# Side-chain replacements in a nanobody against a YubB domain protein

The target was the YubB ferredoxin-like domain-containing protein of *Pontiella desulfatans*.

Target sequence: MPNHCNNEVTLHCRTEEIALRIKAHLAGKESLFDFTSLLPTPEELLESTDDPEVNARRIAQYGHDGWYDWRVANWGTKWNSYDCTLDDSNIRNGRLNYCFLTAWCPPEGICRKLKEYITAHALDIDVSWFYYEPMNGIRGHLEQEVGHGESRNQNA

Starting nanobody: QVQLQESGGGLVQAGGSLRLSCAASGSSLRFSDMGWYRQAPGKEREFVAGISDLGYTAYADSVKGRFTISRDNDTVYLQMNSLKPEDTAVYYCAALEPLGYSPRYGKLYWGQGTQVTVSS

This is the structural model for those sequences.
């Protein structure tokens, strides 16, 4: 335990410069594909408390009173990516291929935030996100919509 | 700090059913994955079934379609149907407390075990 979900994330960037930018952005303290880089947990939620007035305020402000429920709701999974590897041997052609594990399920909220980051910074990147959970034989792709010019949102 | 107590084991005929329960005390396991392992005499402890705090489940191939894991807060259940003599073992409840960056660093708690014996 837990059940490990494999994630294979391929970024097809238009240029090497774009690939270097997104690679640098995704790399964090805990992983080469660090969920904190895309959607950091609010710092005050990292420390639990029994104070009901503080917890009520956190729920009002963040929707949750702690990091765990917040990550489940916002990342779609409770831990950051683990056992992450990066194949950047084709970075000159704008290709990055990440493989990492998540507990039980793919991190749907992180996939959404990656696409939002790409759109907000006008990066020309196609995202392919495959997941595979071998114990239950479940596999699929997280929905892959590349930005259309008409559908781009500035810092939405 | 966490104590896990299994119940519901016993002797049953092949093809029969048992329902195991595991109650947690000492600390809340709200965020923990929970599950069942088993150990037959002379064998290593093996995974049977697991359930996340969000209700995701996983089963060993040997029990798929026959066993069902379920959870109500800090109590986990294992419904065992179509039991076979090969299911004879001590069944252990387990809980994984989330610590650190990944499940690699979580703390695993064990119950004392409950005997399940399936006669032919």
């Amino acid at each position: 335990m837990p059940n490990h979900c494999n994630n294979e994330v391929t970024l097809h960037c238009r240029t090497e410069e774009i690939a270097l930018r997104i690679k640098a952005h995704l790399a964090g303290k805990e992983s080469l594909f660090d969920f904190t880089s895309l959607l950091p947990t609010p710092e005050e939620l990292l420390e639990s408390t029994d104070d009901p007035e503080v917890n009520a305020r956190r729920i009002a402000q963040y929707g949750h009173d702690g990091w765990y429920d917040w990550r489940v709701a916002n990342w779609g999974t409770k831990w950051n990516s683990y056992d992450c590897t990066l194949d950047d041997s084709n970075i000159r052609n704008g290709r990055l291929n990440y493989c990492f594990l998540t507990a039980w399920c793919p991190p749907e909220g992180i996939c959404r935030k990656l696409k939002e980051y790409i759109t907000a910074h006008a990066l020309d990147i196609d995202v392919s996100w495959f997941y595979y959970e071998p114990m239950n034989g479940i596999r699929g792709h997280l929905e892959q919509e590349v930005g259309h010019g008409e559908s781009r949102n500035q810092n939405a | 700090q966490v104590q896990l107590q299994e119940s519901g084991g016993g002797l049953v005929q092949a093809g029969g059913s048992l329902r195991l329960s595991c109650a947690a005390s000492g600390s809340s396991l709200r965020f923990s994955d929970m599950g069942w392992y088993r150990q037959a005499p002379g064998k290593e402890r093996e995974f049977v079934a697991g359930i996340s705090d969000l209700g995701y489940t996983a089963y060993a191939d040997s029990v798929k379609g026959r066993f069902t894991i379920s959870r109500d807060n800090d109590t986990v259940y294992l419904q065992m149907n179509s039991l076979k003599p090969e299911d004879t073992a001590v069944y252990y409840c387990a809980a994984l407390e989330p610590l650190g960056y990944s499940p690699r660093y979580g703390k695993l708690y064990w119950g004392q075990g409950t005997q399940v014996t399936v006669s032919s």

Every structure and outcome here reflects a prediction model's view of the interface, not a laboratory measurement.

## The CDR loops around target W79 and W104

D33V, placed in the starting nanobody, shifted predicted binding very unfavorably. Binder D33 had formed a salt bridge with target K78 and both hydrogen-bonded to and rested against target W104. The mutant could not be positioned reliably, plausibly because valine offers neither the charge nor the hydrogen-bond acceptor.

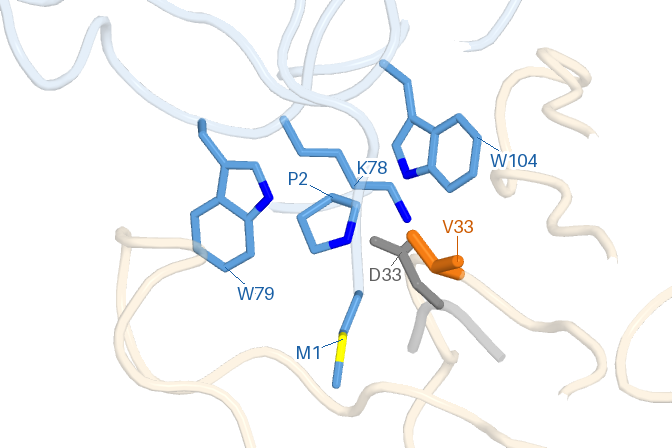
D33V, with the old side chain in gray, the new one in orange, and target M1, P2, K78, W79 and W104 in blue. Here and below, any dashes link polar atoms that lie close in one sampled model; the discussion ignores those that don't recur across predictions.

The P103Q mutant's modelled binding paralleled that of the parent sequence, meaning the best design so far, which stayed unchanged. Proline had lain against target P2, W79 and Y82, whereas glutamine only grazed W79. Binder P98 also left W79, but binder Y101 gained a backbone hydrogen bond to target R71, perhaps compensating.

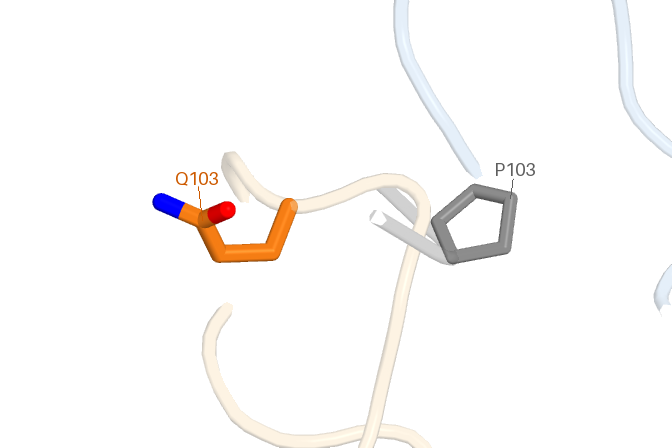
P103Q, with the old binder superposed on the new pose and no target residue near enough to draw.

The R30Q/D33S mutant's predicted affinity was lower than the parent sequence's. It gave no dependable pose, having lost the charges that paired binder R30 with target D69 and binder D33 with target K78. This agreed with D33V, although either replacement could have contributed.

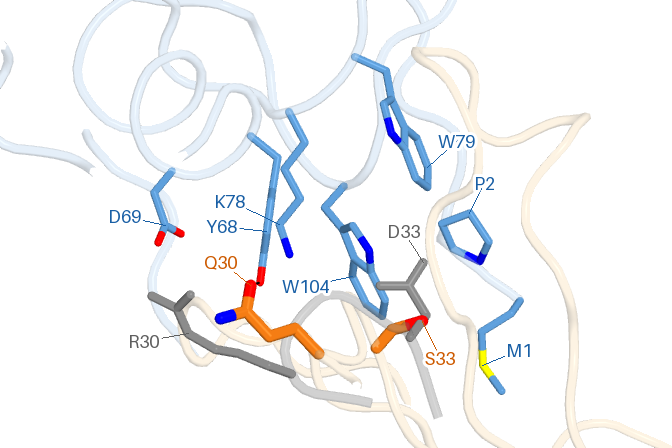
R30Q/D33S beside target Y68, D69, K78 and W104.

Introducing S52G moved computed binding in the wrong direction. Binder S52 had sat against target W104, and with glycine the complex became uncertain. Removing the side chain may have left a gap beside the indole or loosened CDR2.

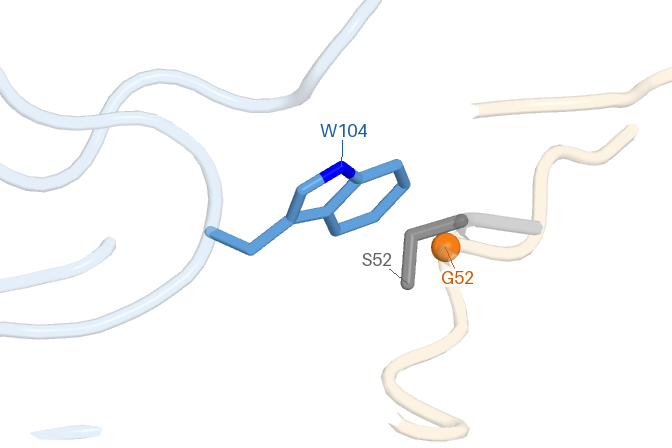
S52G beside target W104.

The S102R/P103R mutant outperformed the parent sequence in predicted binding and took its place. Binder position 102 traded contact with target Y82 for a salt bridge to target E30, while R103 kept proline's contacts with target W79 and Y82, though not P2. Arginine can suit both settings, pairing with carboxylates or lying across aromatic rings.

Elsewhere, binder F31 and D53 gained packing against target W67 and K78, respectively, and binder G100 a backbone hydrogen bond to target W79. Binder P98 left W79, and binder R104 lost its salt bridge to target D83. This mutant alone could not apportion the credit.

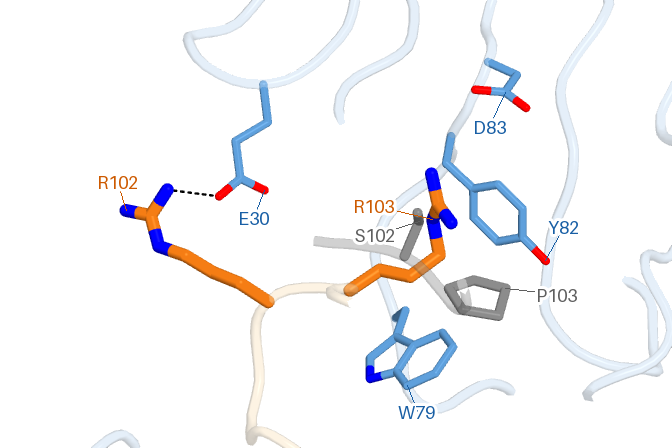
S102R/P103R near target E30, W79, Y82 and D83, with the old binder superposed on the new pose.

## The binder's contacts around target W67 and Y68

The F31L/T57S mutant's expected affinity fell below that of the new parent sequence. Binder F31 had touched target W67 and Y68 and made a backbone hydrogen bond to target K78; leucine directed both its packing and its backbone bond to Y68 alone. Binder S57 lost threonine's backbone hydrogen bond to target N136, and binder D53 let go of target K78. Either replacement might have been responsible.

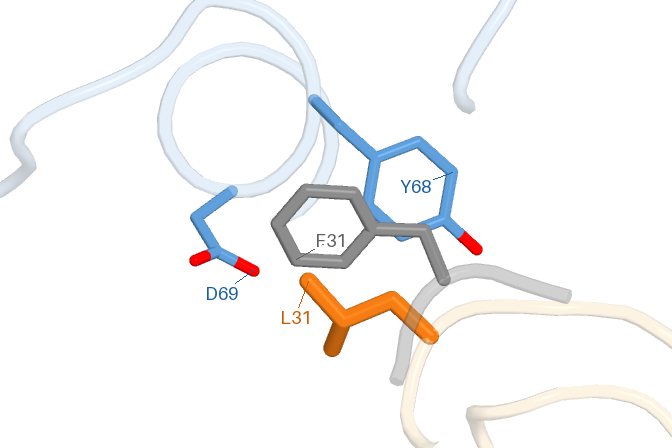
F31L near target Y68 and D69, with the old binder superposed on the new pose.

F31I, placed in the parent sequence, shifted predicted binding very favorably and was carried forward. Surprisingly, isoleucine gave up phenylalanine's contacts and made no lasting ones itself. Instead, binder S32 settled against target Y68, and binder P98 against target W67 and Y68, while binder D53 parted from target K78 and binder G100 lost its bond to target W79.

The β-branched side chain may have reshaped CDR1 so that its neighbors fitted better. Leucine lacks that branching, though it had been tested only alongside T57S.

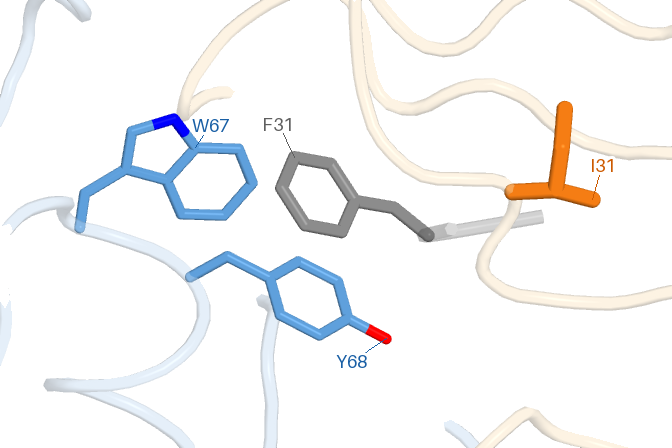
F31I beside target W67 and Y68.

The A58I/P98D mutant badly underperformed the parent sequence in modelled binding. Binder I58 stayed against target W104 and M135 and exchanged N136 for N3, while binder F47 lost target M135. Binder D98 kept target W67 and gained a salt bridge to target K78, but abandoned proline's contacts with Y68 and W79.

New contacts from binder T57 to target N136 and binder Y105 to target P2 did not compensate. A carboxylate among aromatic rings may have been costly to desolvate, or isoleucine too bulky for alanine's place.

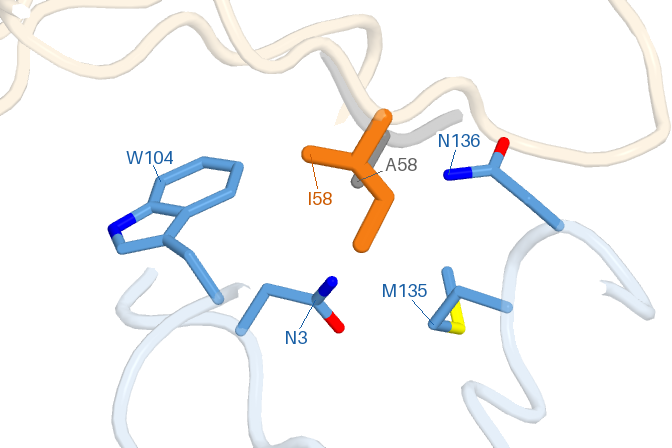
A58I among target N3, W104, M135 and N136.

## CDR3 along target W79 and Y82

The Y105D/G106S mutant's computed affinity was higher than the parent sequence's, and both replacements were kept. Neither old residue had held a steady contact; D105 still made none, and S106 merely brushed target W79. Farther away, binder T57 gained a backbone hydrogen bond to target N136, and binder K64 bonded to the backbone of target M135. That suggested an indirect effect on how the nanobody was seated.

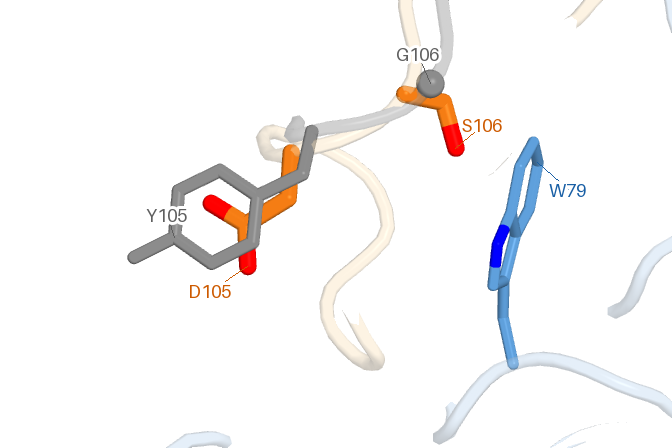
Y105D/G106S near target W79.

R103P, which restored the original proline, shifted predicted binding sharply for the worse. Arginine had covered target W79 and Y82, whereas proline now reached only W79. Losing Y82 was probably not the whole explanation, since P103Q had shed it earlier without penalty. Arginine's positive charge, beside these rings and near target D83, may have supplied something neither neutral residue could.

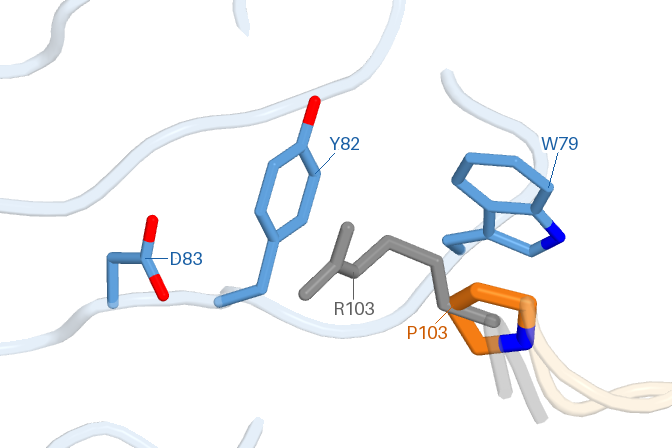
R103P beside target W79, Y82 and D83.

The M34W/G100W mutant trailed the parent sequence in computed binding. Binder position 34 still only skimmed target M1, while position 100 went from grazing target W67 to a backbone hydrogen bond with target W79. However, binder D33 lost its packing against target P2, and binder Y101 against target R71. One or both bulky indoles may have displaced these neighbors.

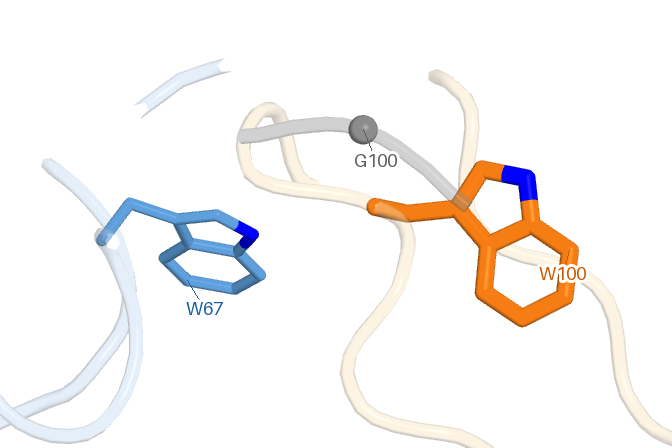
G100W beside target W67.

The G100Y/R103I mutant's predicted affinity was far lower than the parent sequence's. Tyrosine added little over glycine, making only glancing contact with target W67 and W79. Isoleucine scarcely reached W79 and lost target Y82. This fitted a preference for arginine at binder position 103, although the tyrosine could have shared the blame.

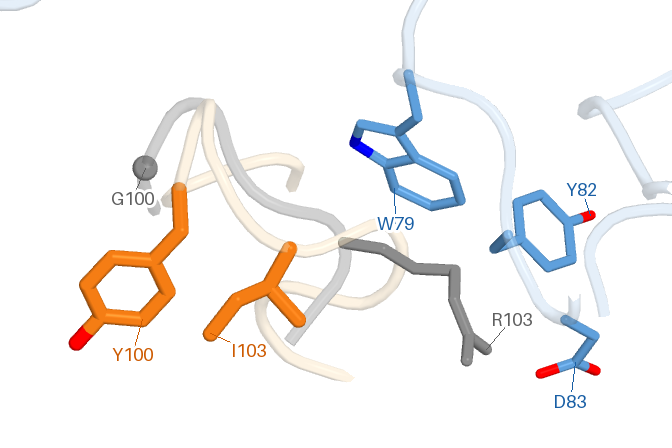
G100Y/R103I with target W79, Y82 and D83.

## CDR2 near target M135 and CDR3 near target E30

Y56H/G100E, introduced into the parent sequence, shifted modelled binding unfavorably. Binder Y56 had spanned target W104 and C105, but the smaller histidine kept only W104. Binder E100 just brushed target W67 and W79, and the hydrogen bonds from binder T57 and K64 to target N136 and M135 disappeared. The CDR2 side seemed to have loosened, though neither replacement was tested alone.

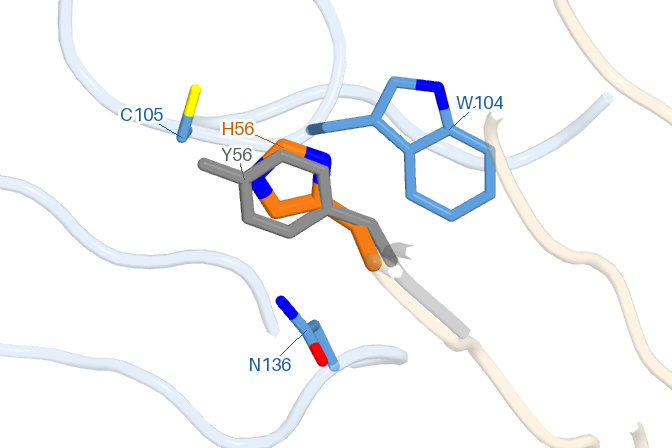
Y56H beside target W104, C105 and N136.

The Y101V/R102N mutant underperformed the parent sequence in predicted binding. Valine preserved tyrosine's contacts with target L46 and W67 and the backbone hydrogen bond to target R71, but no longer packed against R71. Asparagine, shorter than arginine and neutral, lost the salt bridge to target E30. Either loss could have accounted for the decline.

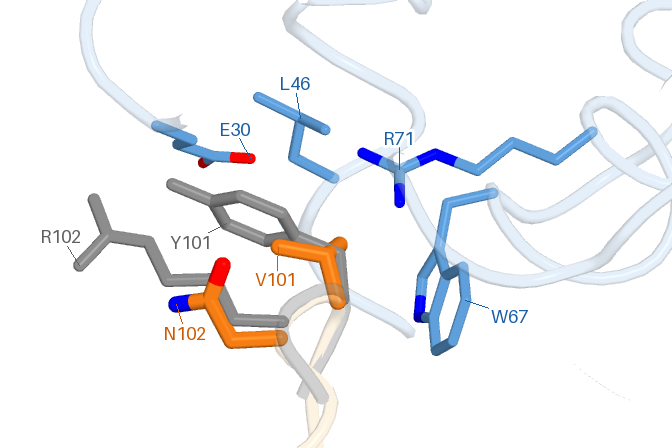
Y101V/R102N among target E30, L46, W67 and R71.

The Y59R mutant's expected affinity was about the same as the parent sequence's, and the replacement was not kept. Tyrosine and arginine each made only marginal contact with target M135, suggesting a tolerant position at the rim.

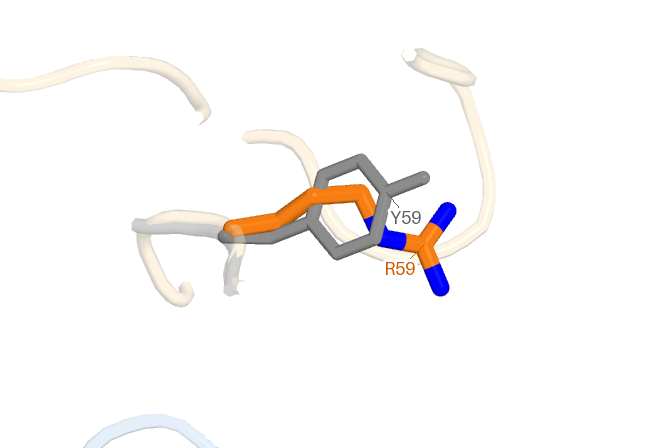
Y59R, with no target residue near enough to draw.

R103P/S106G, placed in the parent sequence, greatly weakened predicted binding. Proline again retained target W79 without Y82, and glycine gave up serine's slight contact with W79. Because R103P alone had caused a large drop, it was probably sufficient here too.

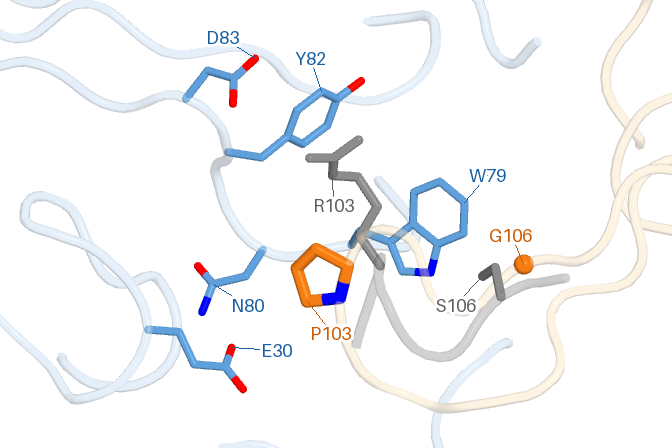
R103P/S106G with target E30, W79, N80, Y82 and D83.

## The interface as a whole

The best design was F31I/S102R/P103R/Y105D/G106S, with a confidently modelled interface and predicted binding far better than the starting nanobody's.

Its sequence: QVQLQESGGGLVQAGGSLRLSCAASGSSLRISDMGWYRQAPGKEREFVAGISDLGYTAYADSVKGRFTISRDNDTVYLQMNSLKPEDTAVYYCAALEPLGYRRRDSKLYWGQGTQVTVSS

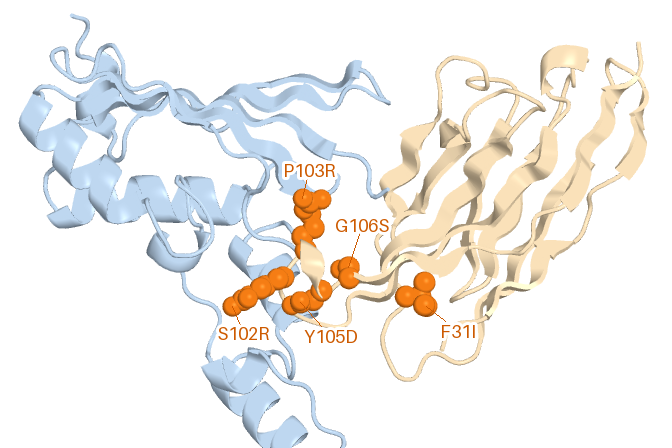
The final complex, with the target pale blue, the binder pale orange and the side chains that differ from the start as orange spheres.

The predictions favored a binder that covered the target's aromatic residues and paired with the charges beside them. In CDR3, that meant above all arginine at 103, against target W79 and Y82. Less direct evidence, from paired replacements, supported arginine at 102 for target E30, proline at 98 for target W67 and Y68, and tyrosine at 101 for target L46, W67 and R71.

In CDR1, they favored aspartate at 33 for target K78 and W104, isoleucine at 31, apparently for loop shape, and possibly arginine at 30 for target D69. CDR2 did best with serine at 52 and tyrosine at 56 against target W104, and with T57 and a small A58 beside target N136 and M135. Binder D105 and S106 helped as a pair despite hardly meeting the target.

The predictions argued against removing the charge at binder position 33, cutting 52 back to glycine, or giving up arginine at 103. Mutants carrying aspartate at 98 or a large or acidic side chain at 100 also fared poorly, though always in the company of a second replacement.